# A minibinder against a DUF4258 domain-containing protein

Target, a DUF4258 domain-containing protein from Alphaproteobacteria: MKSNDPWLPNVATDKLRAIARDPKFTIAYKLHAKERLAERNLIASDVLYALKYGFVYEQAIPATRQGFFRYRVECKTPNSGSRAIGVVVIPNHVGCYMKIVTVMWIDEFERRDGSIIGE

Starting binder, 94 residues: GKEFEKILKRLETLFDNLINKKDVEKSMNEIMNLLDKLSDSQQLEAYEHIKKYIKAKYGSKSGLSDDEFEKLVRTAFFGADNEDVVDEFIKVFQ

Predicted structure:
Amino acid sequence: MKSNDPWLPNVATDKLRAIARDPKFTIAYKLHAKERLAERNLIASDVLYALKYGFVYEQAIPATRQGFFRYRVECKTPNSGSRAIGVVVIPNHVGCYMKIVTVMWIDEFERRDGSIIGE
Amino acid sequence: GKEFEKILKRLETLFDNLINKKDVEKSMNEIMNLLDKLSDSQQLEAYEHIKKYIKAKYGSKSGLSDDEFEKLVRTAFFGADNEDVVDEFIKVFQ
Repeated sequence: MKSNDPWLPNVATDKLRAIARDPKFTIAYKLHAKERLAERNLIASDVLYALKYGFVYEQAIPATRQGFFRYRVECKTPNSGSRAIGVVVIPNHVGCYMKIVTVMWIDEFERRDGSIIGE
Repeated sequence: GKEFEKILKRLETLFDNLINKKDVEKSMNEIMNLLDKLSDSQQLEAYEHIKKYIKAKYGSKSGLSDDEFEKLVRTAFFGADNEDVVDEFIKVFQ
């Protein structure tokens, strides 16, 4: 990304949805994210659904790369039932690309002052 | 300009390094650093250049359709900081 400023949550929601719905969209999973999905009986379609229909509520956190940011998308998916999942992503809008860093159950985090982004 | 042409030549070398398993981690980092110096339109132009370069030099070894090749190179070009992405890219040319 060329901008050094992250998107605010409401803008991030719209931008991530636009990337995820683009026919050129490509996605990569870190191994950690694949492991987290398997542990929760979640699949790639849960991630894709969350990216297309979910919401960003929290401020972005800088990624290791300058000018890139981590966003957490939150969503209940058809497969997740009543539990919301969180999907941490680093988007690249120029390449129409996202890296999936990790996945979590939202109800297991956030309420204890812990950082979810580092997982 | 002349700076952009130098970046294109360097990117060619860095992708050669990846495919030949030479200095992979260093090359991954340098690719991303070079892209950070480019405007959005320059990144797209560089992507098209590198796609053509890789196809001309290595494309016969891939066995991929044009669509599969496009997806592979786009993912590697913009996701060069992801080890899994780079590993899959390298495997295609072995």

The site included the target's helical His93, Val94 and Gly95, strand residues Thr26, Tyr97 and Lys99, and loop residues Lys24 and Arg65. All structures and binding outcomes here were computed predictions, and none was measured. Each step made replacements in the parent sequence, meaning the best binder so far, and was compared with it.

## Binder helices 3 and 4

Step 1 made p.Arg74Lys in helix 4, where the arginine lay near the like charge of target Lys24. The variant was predicted to come out behind the parent sequence. Lysine hydrogen-bonded to the backbone of target Lys24 and Gly95 and rested against Thr26, contacts that did not explain the setback.

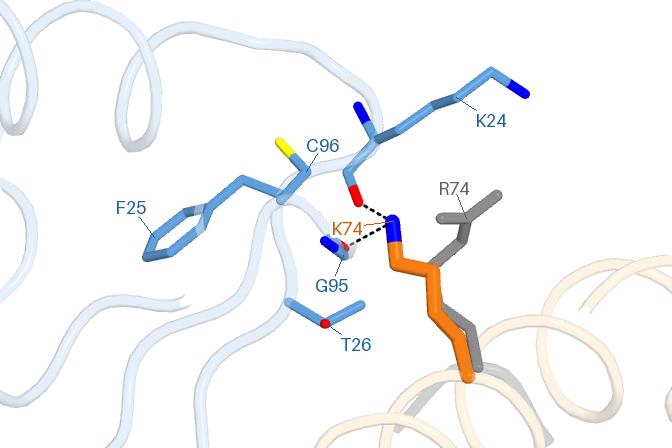
Binder p.Arg74Lys near target Lys24, Thr26 and Gly95, with the old side chain gray, the new one orange and target residues blue. These views use one predicted model apiece and draw its polar contacts as dashes; the text counts only contacts that most of the models share.

Step 2 introduced p.Gly79Leu at a helix 4 glycine that grazed target Tyr97. The modelled hold on the target became far looser. No reliable pose emerged, perhaps because leucine needed more room than this spot offered.

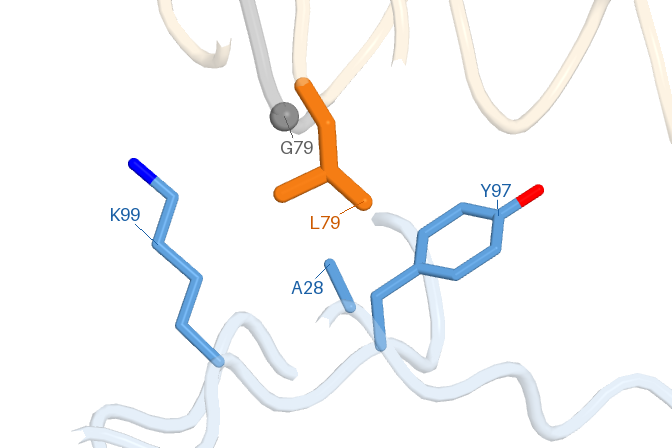
Binder p.Gly79Leu with target Ala28, Tyr97 and Lys99.

In step 3, p.Asp40Leu removed a helix 3 aspartate that hydrogen-bonded to target His93 and lay against Val94. As a result, much predicted affinity was lost. The binder could not be placed with confidence, suggesting that a small polar group suited this position better than a hydrophobic one.

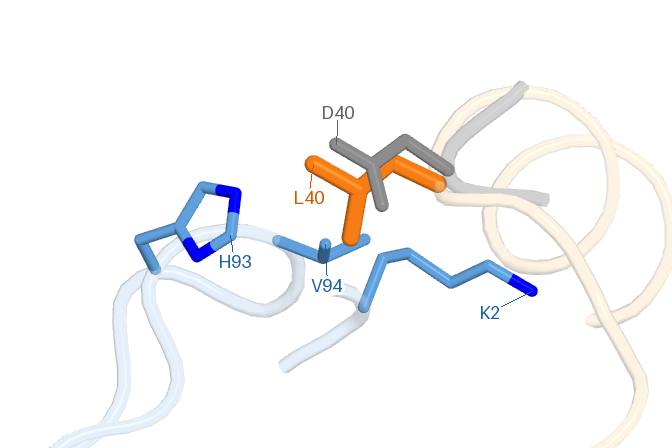
Binder p.Asp40Leu, laid onto the earlier pose, with target His93 and Val94.

Step 4 tested p.Ser39Gln at a loop serine that brushed target Lys2. It was expected to finish about level with the parent sequence, which was kept. Glutamine brushed target Met1 instead, apparently trading one marginal contact for another.

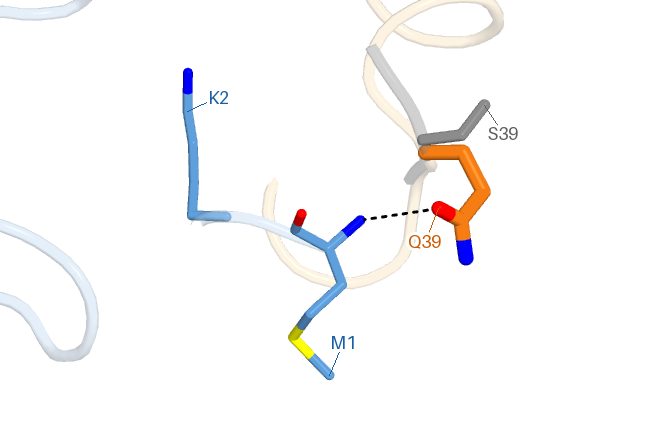
Binder p.Ser39Gln with target Met1 and Lys2.

Step 5 returned to the glycine beside target Tyr97 with p.Gly79Val. The computed grip was much looser. The pose was again uncertain, so even a smaller branched side chain probably crowded the target.

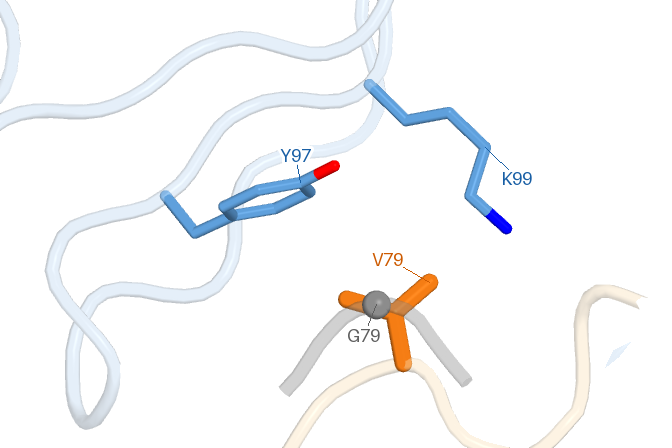
Binder p.Gly79Val with target Tyr97 and Lys99.

## Around target Val94 and Lys99

In step 6, p.Phe78Arg replaced the helix 4 ring that sat on target Val94 and Gly95. Predicted affinity fell steeply. No trustworthy complex formed, plausibly because a flexible, charged chain could not cover this nonpolar patch.

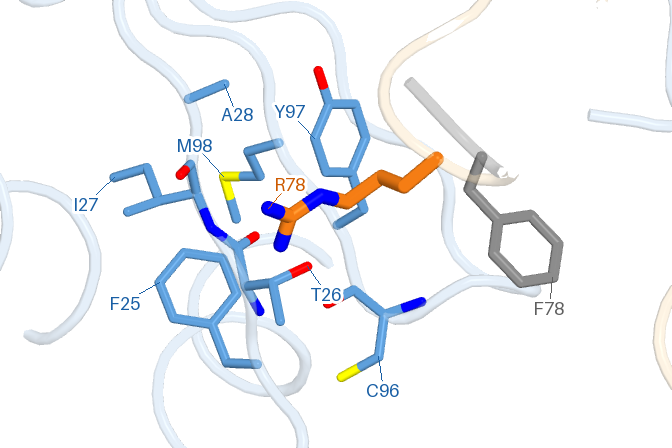
Binder p.Phe78Arg, laid onto the earlier pose, with target Phe25, Thr26 and Tyr97.

Step 7 made p.Asn82Asp at a loop asparagine resting against target Lys99. The variant was predicted to come out far ahead and became the parent sequence. Aspartate kept that contact and added a salt bridge to Lys99, the likely source of the gain, since it supplied a complementary charge with almost no change of shape. The close like-charge pairing of binder Arg74 with target Lys24 also disappeared.

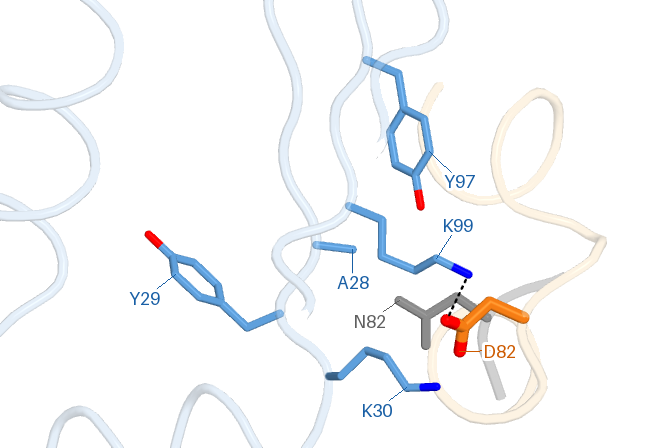
Binder p.Asn82Asp with target Lys30, Tyr97 and Lys99.

Step 8 introduced p.Leu44Tyr in helix 3, where leucine lay against target Val94. The modelled hold loosened. Tyrosine only skimmed Val94, and binder Gln43 lost its contact there, although binder Asp40 regained a hydrogen bond to target His93 that the parent sequence lacked. The large ring probably fitted the valine poorly.

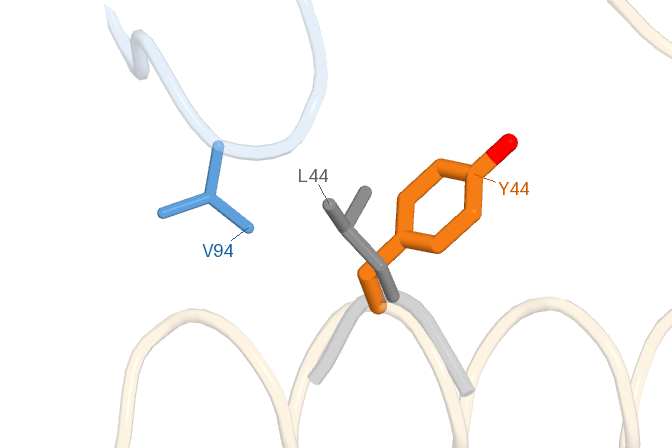
Binder p.Leu44Tyr with target Val94.

Step 9 combined p.Met32Gln in helix 2 with p.Asp40Tyr; the old residues touched target Arg65 and Val94, respectively. Together they cost predicted affinity. Both new residues kept those partners, but binder Gln43 and Phe78 came away from Val94. That lost packing may have mattered, though neither replacement could be blamed alone.

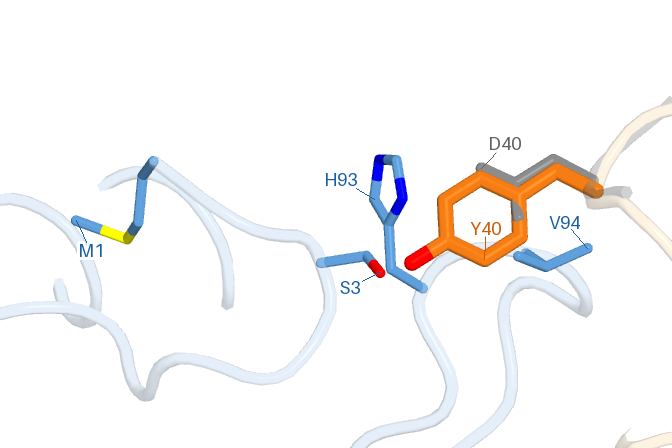
Binder p.Asp40Tyr with target Met1, His93 and Val94.

Step 10 tested p.Asp40Val by itself, at the same aspartate against target Val94. It was expected to trail the parent sequence. Valine touched target Met1 and Val94, and binder Asp36 reached target Lys2. The added contacts did not account for the decline, but as with leucine, losing the carboxylate may have been costly.

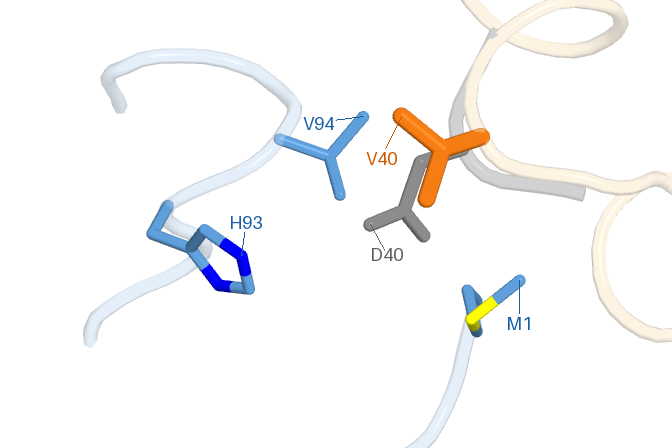
Binder p.Asp40Val with target Met1, His93 and Val94.

Step 11 made p.Gln43Tyr at another helix 3 residue leaning on target Val94. The computed hold was looser. Tyrosine stayed on Val94 and hydrogen-bonded to target Asn92, while binder Asp84 formed a salt bridge with target Lys30. However, binder Phe78 left Val94, which may have outweighed the new polar contacts.

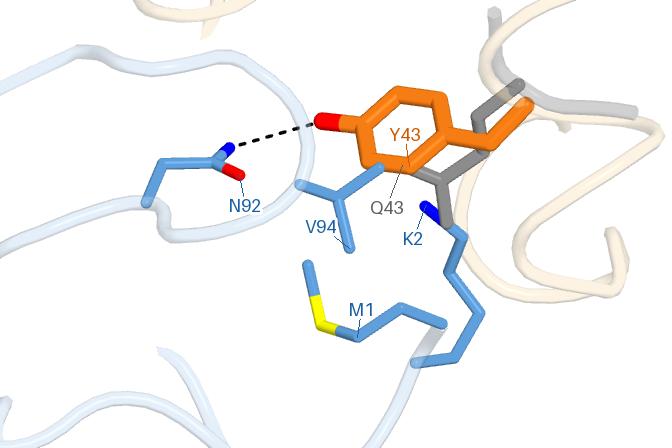
Binder p.Gln43Tyr with target Asn92 and Val94.

## The binder's helices and the target's loops and strands

Step 12 paired p.Asp36Asn in helix 2 with p.Phe78Pro. The aspartate had formed a salt bridge with target Arg65, and the ring had covered target Asn92, Val94, Gly95 and Tyr97. Predicted affinity dropped sharply, leaving no dependable pose. The lost charge, the lost ring or proline's distortion of helix 4 could each have contributed.

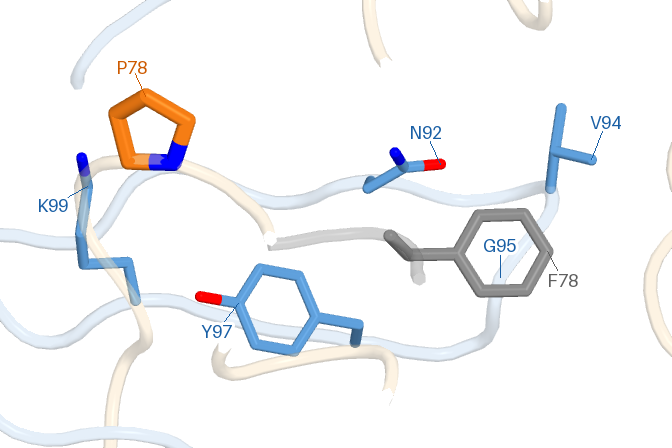
Binder p.Phe78Pro, laid onto the earlier pose, with target Asn92, Val94, Gly95 and Tyr97.

Step 13 introduced p.Leu8Met in helix 1, which made no lasting target contact at this position. It was predicted to run about even with the parent sequence and was not retained. Methionine also stayed clear of the target, consistent with a mild swap outside the interface, although binder Asp40 hydrogen-bonded to target His93 again.

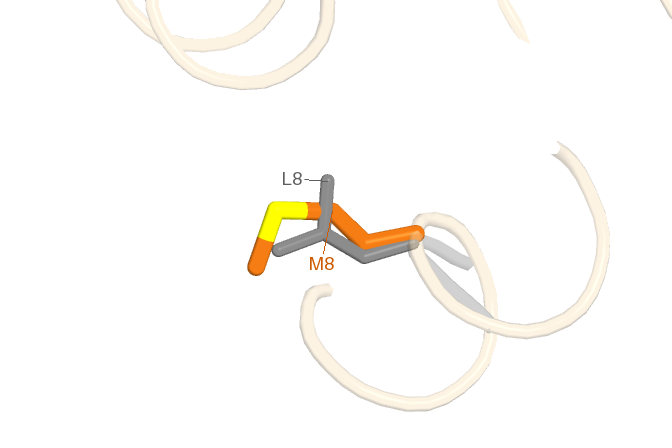
Binder p.Leu8Met, with no target residue near enough to draw.

Step 14 combined p.Leu35Ile in helix 2 with p.Leu44Ile; the leucines had grazed target Arg65 and rested on target Val94, respectively. The modelled hold tightened, and both replacements were carried forward. Binder Ile35 had no persistent target contact, Ile44 stayed on Val94, and binder Asp81 gained a salt bridge to Arg65. A subtle repacking may have favored that bridge, but the replacements were never separated.

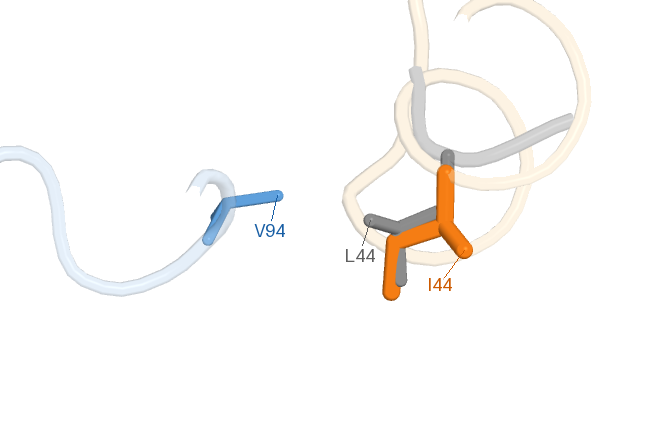
Binder p.Leu44Ile with target Val94.

Step 15 joined p.Thr13Glu, away from the target in helix 1, with p.Thr75Ile in helix 4, whose threonine hydrogen-bonded to target Thr26 and touched Tyr97. A large share of predicted affinity was lost. Binder Glu13 remained out of contact, Ile75 lay against Thr26 and Tyr97, and the backbone of binder Phe78 gained a hydrogen bond to target Asn92. Losing the threonine hydroxyl was a plausible cause, though an effect of Glu13 on the fold remained possible.

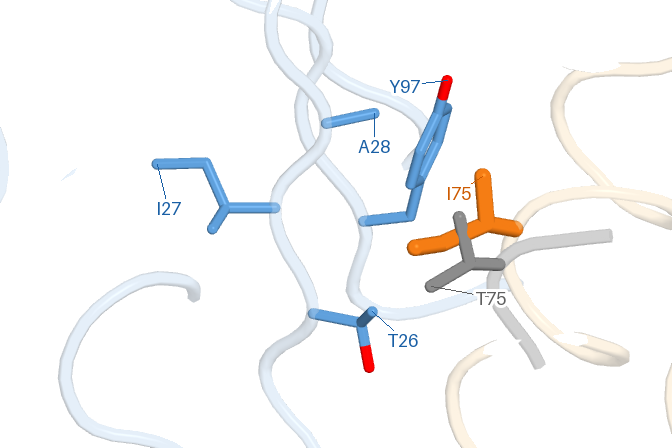
Binder p.Thr75Ile with target Thr26 and Tyr97.

Step 16 tested p.Met32Asp with p.Arg74Tyr. Methionine had lain against target Arg65, while the binder's arginine touched target Lys24 and Thr26 and hydrogen-bonded to the Gly95 backbone. The pair was expected to fall far behind the parent sequence. No credible pose remained; losing either the nonpolar contact or the arginine's long hydrogen-bonding reach might have been responsible.

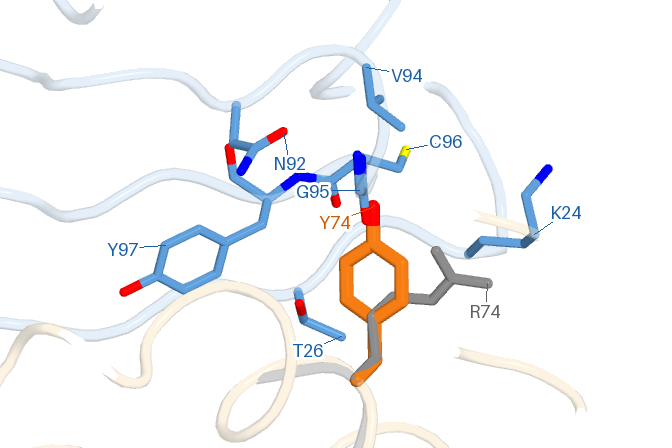
Binder p.Arg74Tyr, laid onto the earlier pose, with target Lys24, Thr26 and Gly95.

Step 17 made p.Met32Val alone, at the methionine against target Arg65. The computed grip was tighter, and the variant became the parent sequence. Valine kept the same partner, so the contacts did not explain the gain. A compact, less flexible hydrophobic group may have sat better along the arginine's aliphatic stem.

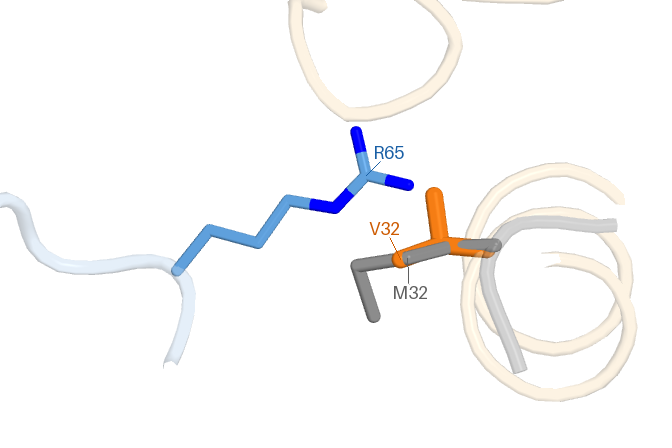
Binder p.Met32Val with target Arg65.

In step 18, p.Gly79Ser added a small polar side chain where glycine had skimmed target Tyr97. Predicted affinity fell greatly. Serine touched and hydrogen-bonded to Tyr97, and binder Asp84 paired with target Lys30. Meanwhile, the binder lost Thr75's hydrogen bond to target Thr26, Arg74's contact with target Lys24 and Leu38's backbone hydrogen bond to target Met1. Even serine seemed large enough to unseat helix 4.

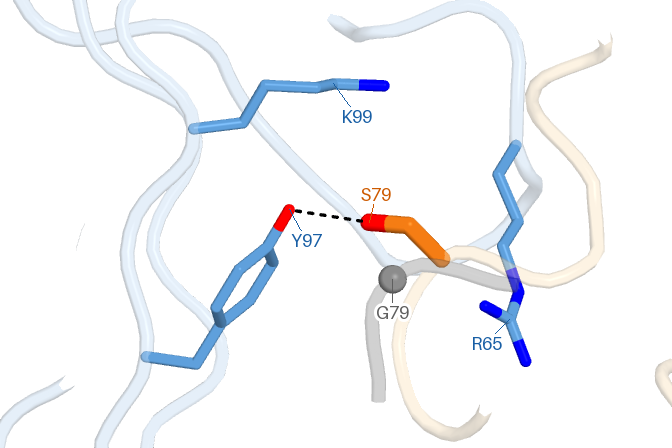
Binder p.Gly79Ser with target Arg65, Tyr97 and Lys99.

## The whole interface

The best design carried p.Met32Val, p.Leu35Ile, p.Leu44Ile and p.Asn82Asp. It was predicted to bind far better than the starting binder, with a confidently modelled interface.

Final binder: GKEFEKILKRLETLFDNLINKKDVEKSMNEIVNLIDKLSDSQQIEAYEHIKKYIKAKYGSKSGLSDDEFEKLVRTAFFGADDEDVVDEFIKVFQ

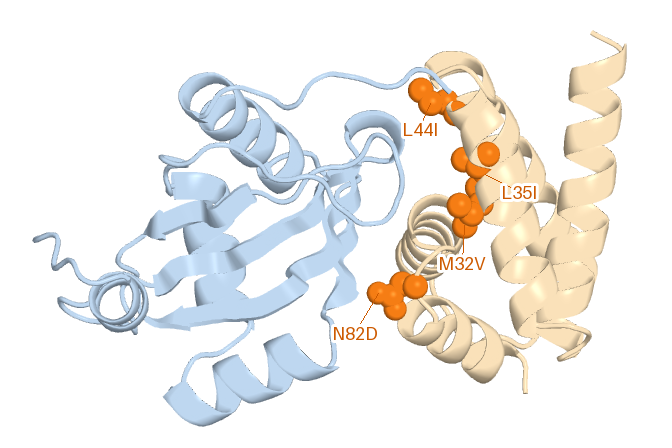
The final complex, with the target pale blue, the binder pale orange and side chains differing from the start as orange spheres.

The predictions favored acidic binder residues facing the target's basic ones: Asp81 and Asp82 at Lys99, and Asp36 and Asp81 at Arg65, with compact Val32 alongside. They favored binder Phe78 over target Val94, Gly95 and Tyr97, with aliphatic Ile44 and small, polar Asp40 beside Val94. Near target Thr26, they favored the binder's long Arg74 and, less certainly, the hydroxyl of Thr75. They disfavored every side chain tried in place of binder Gly79, hydrophobic replacements at position 40, tyrosine at 43 or 44, and a positive charge in place of Phe78.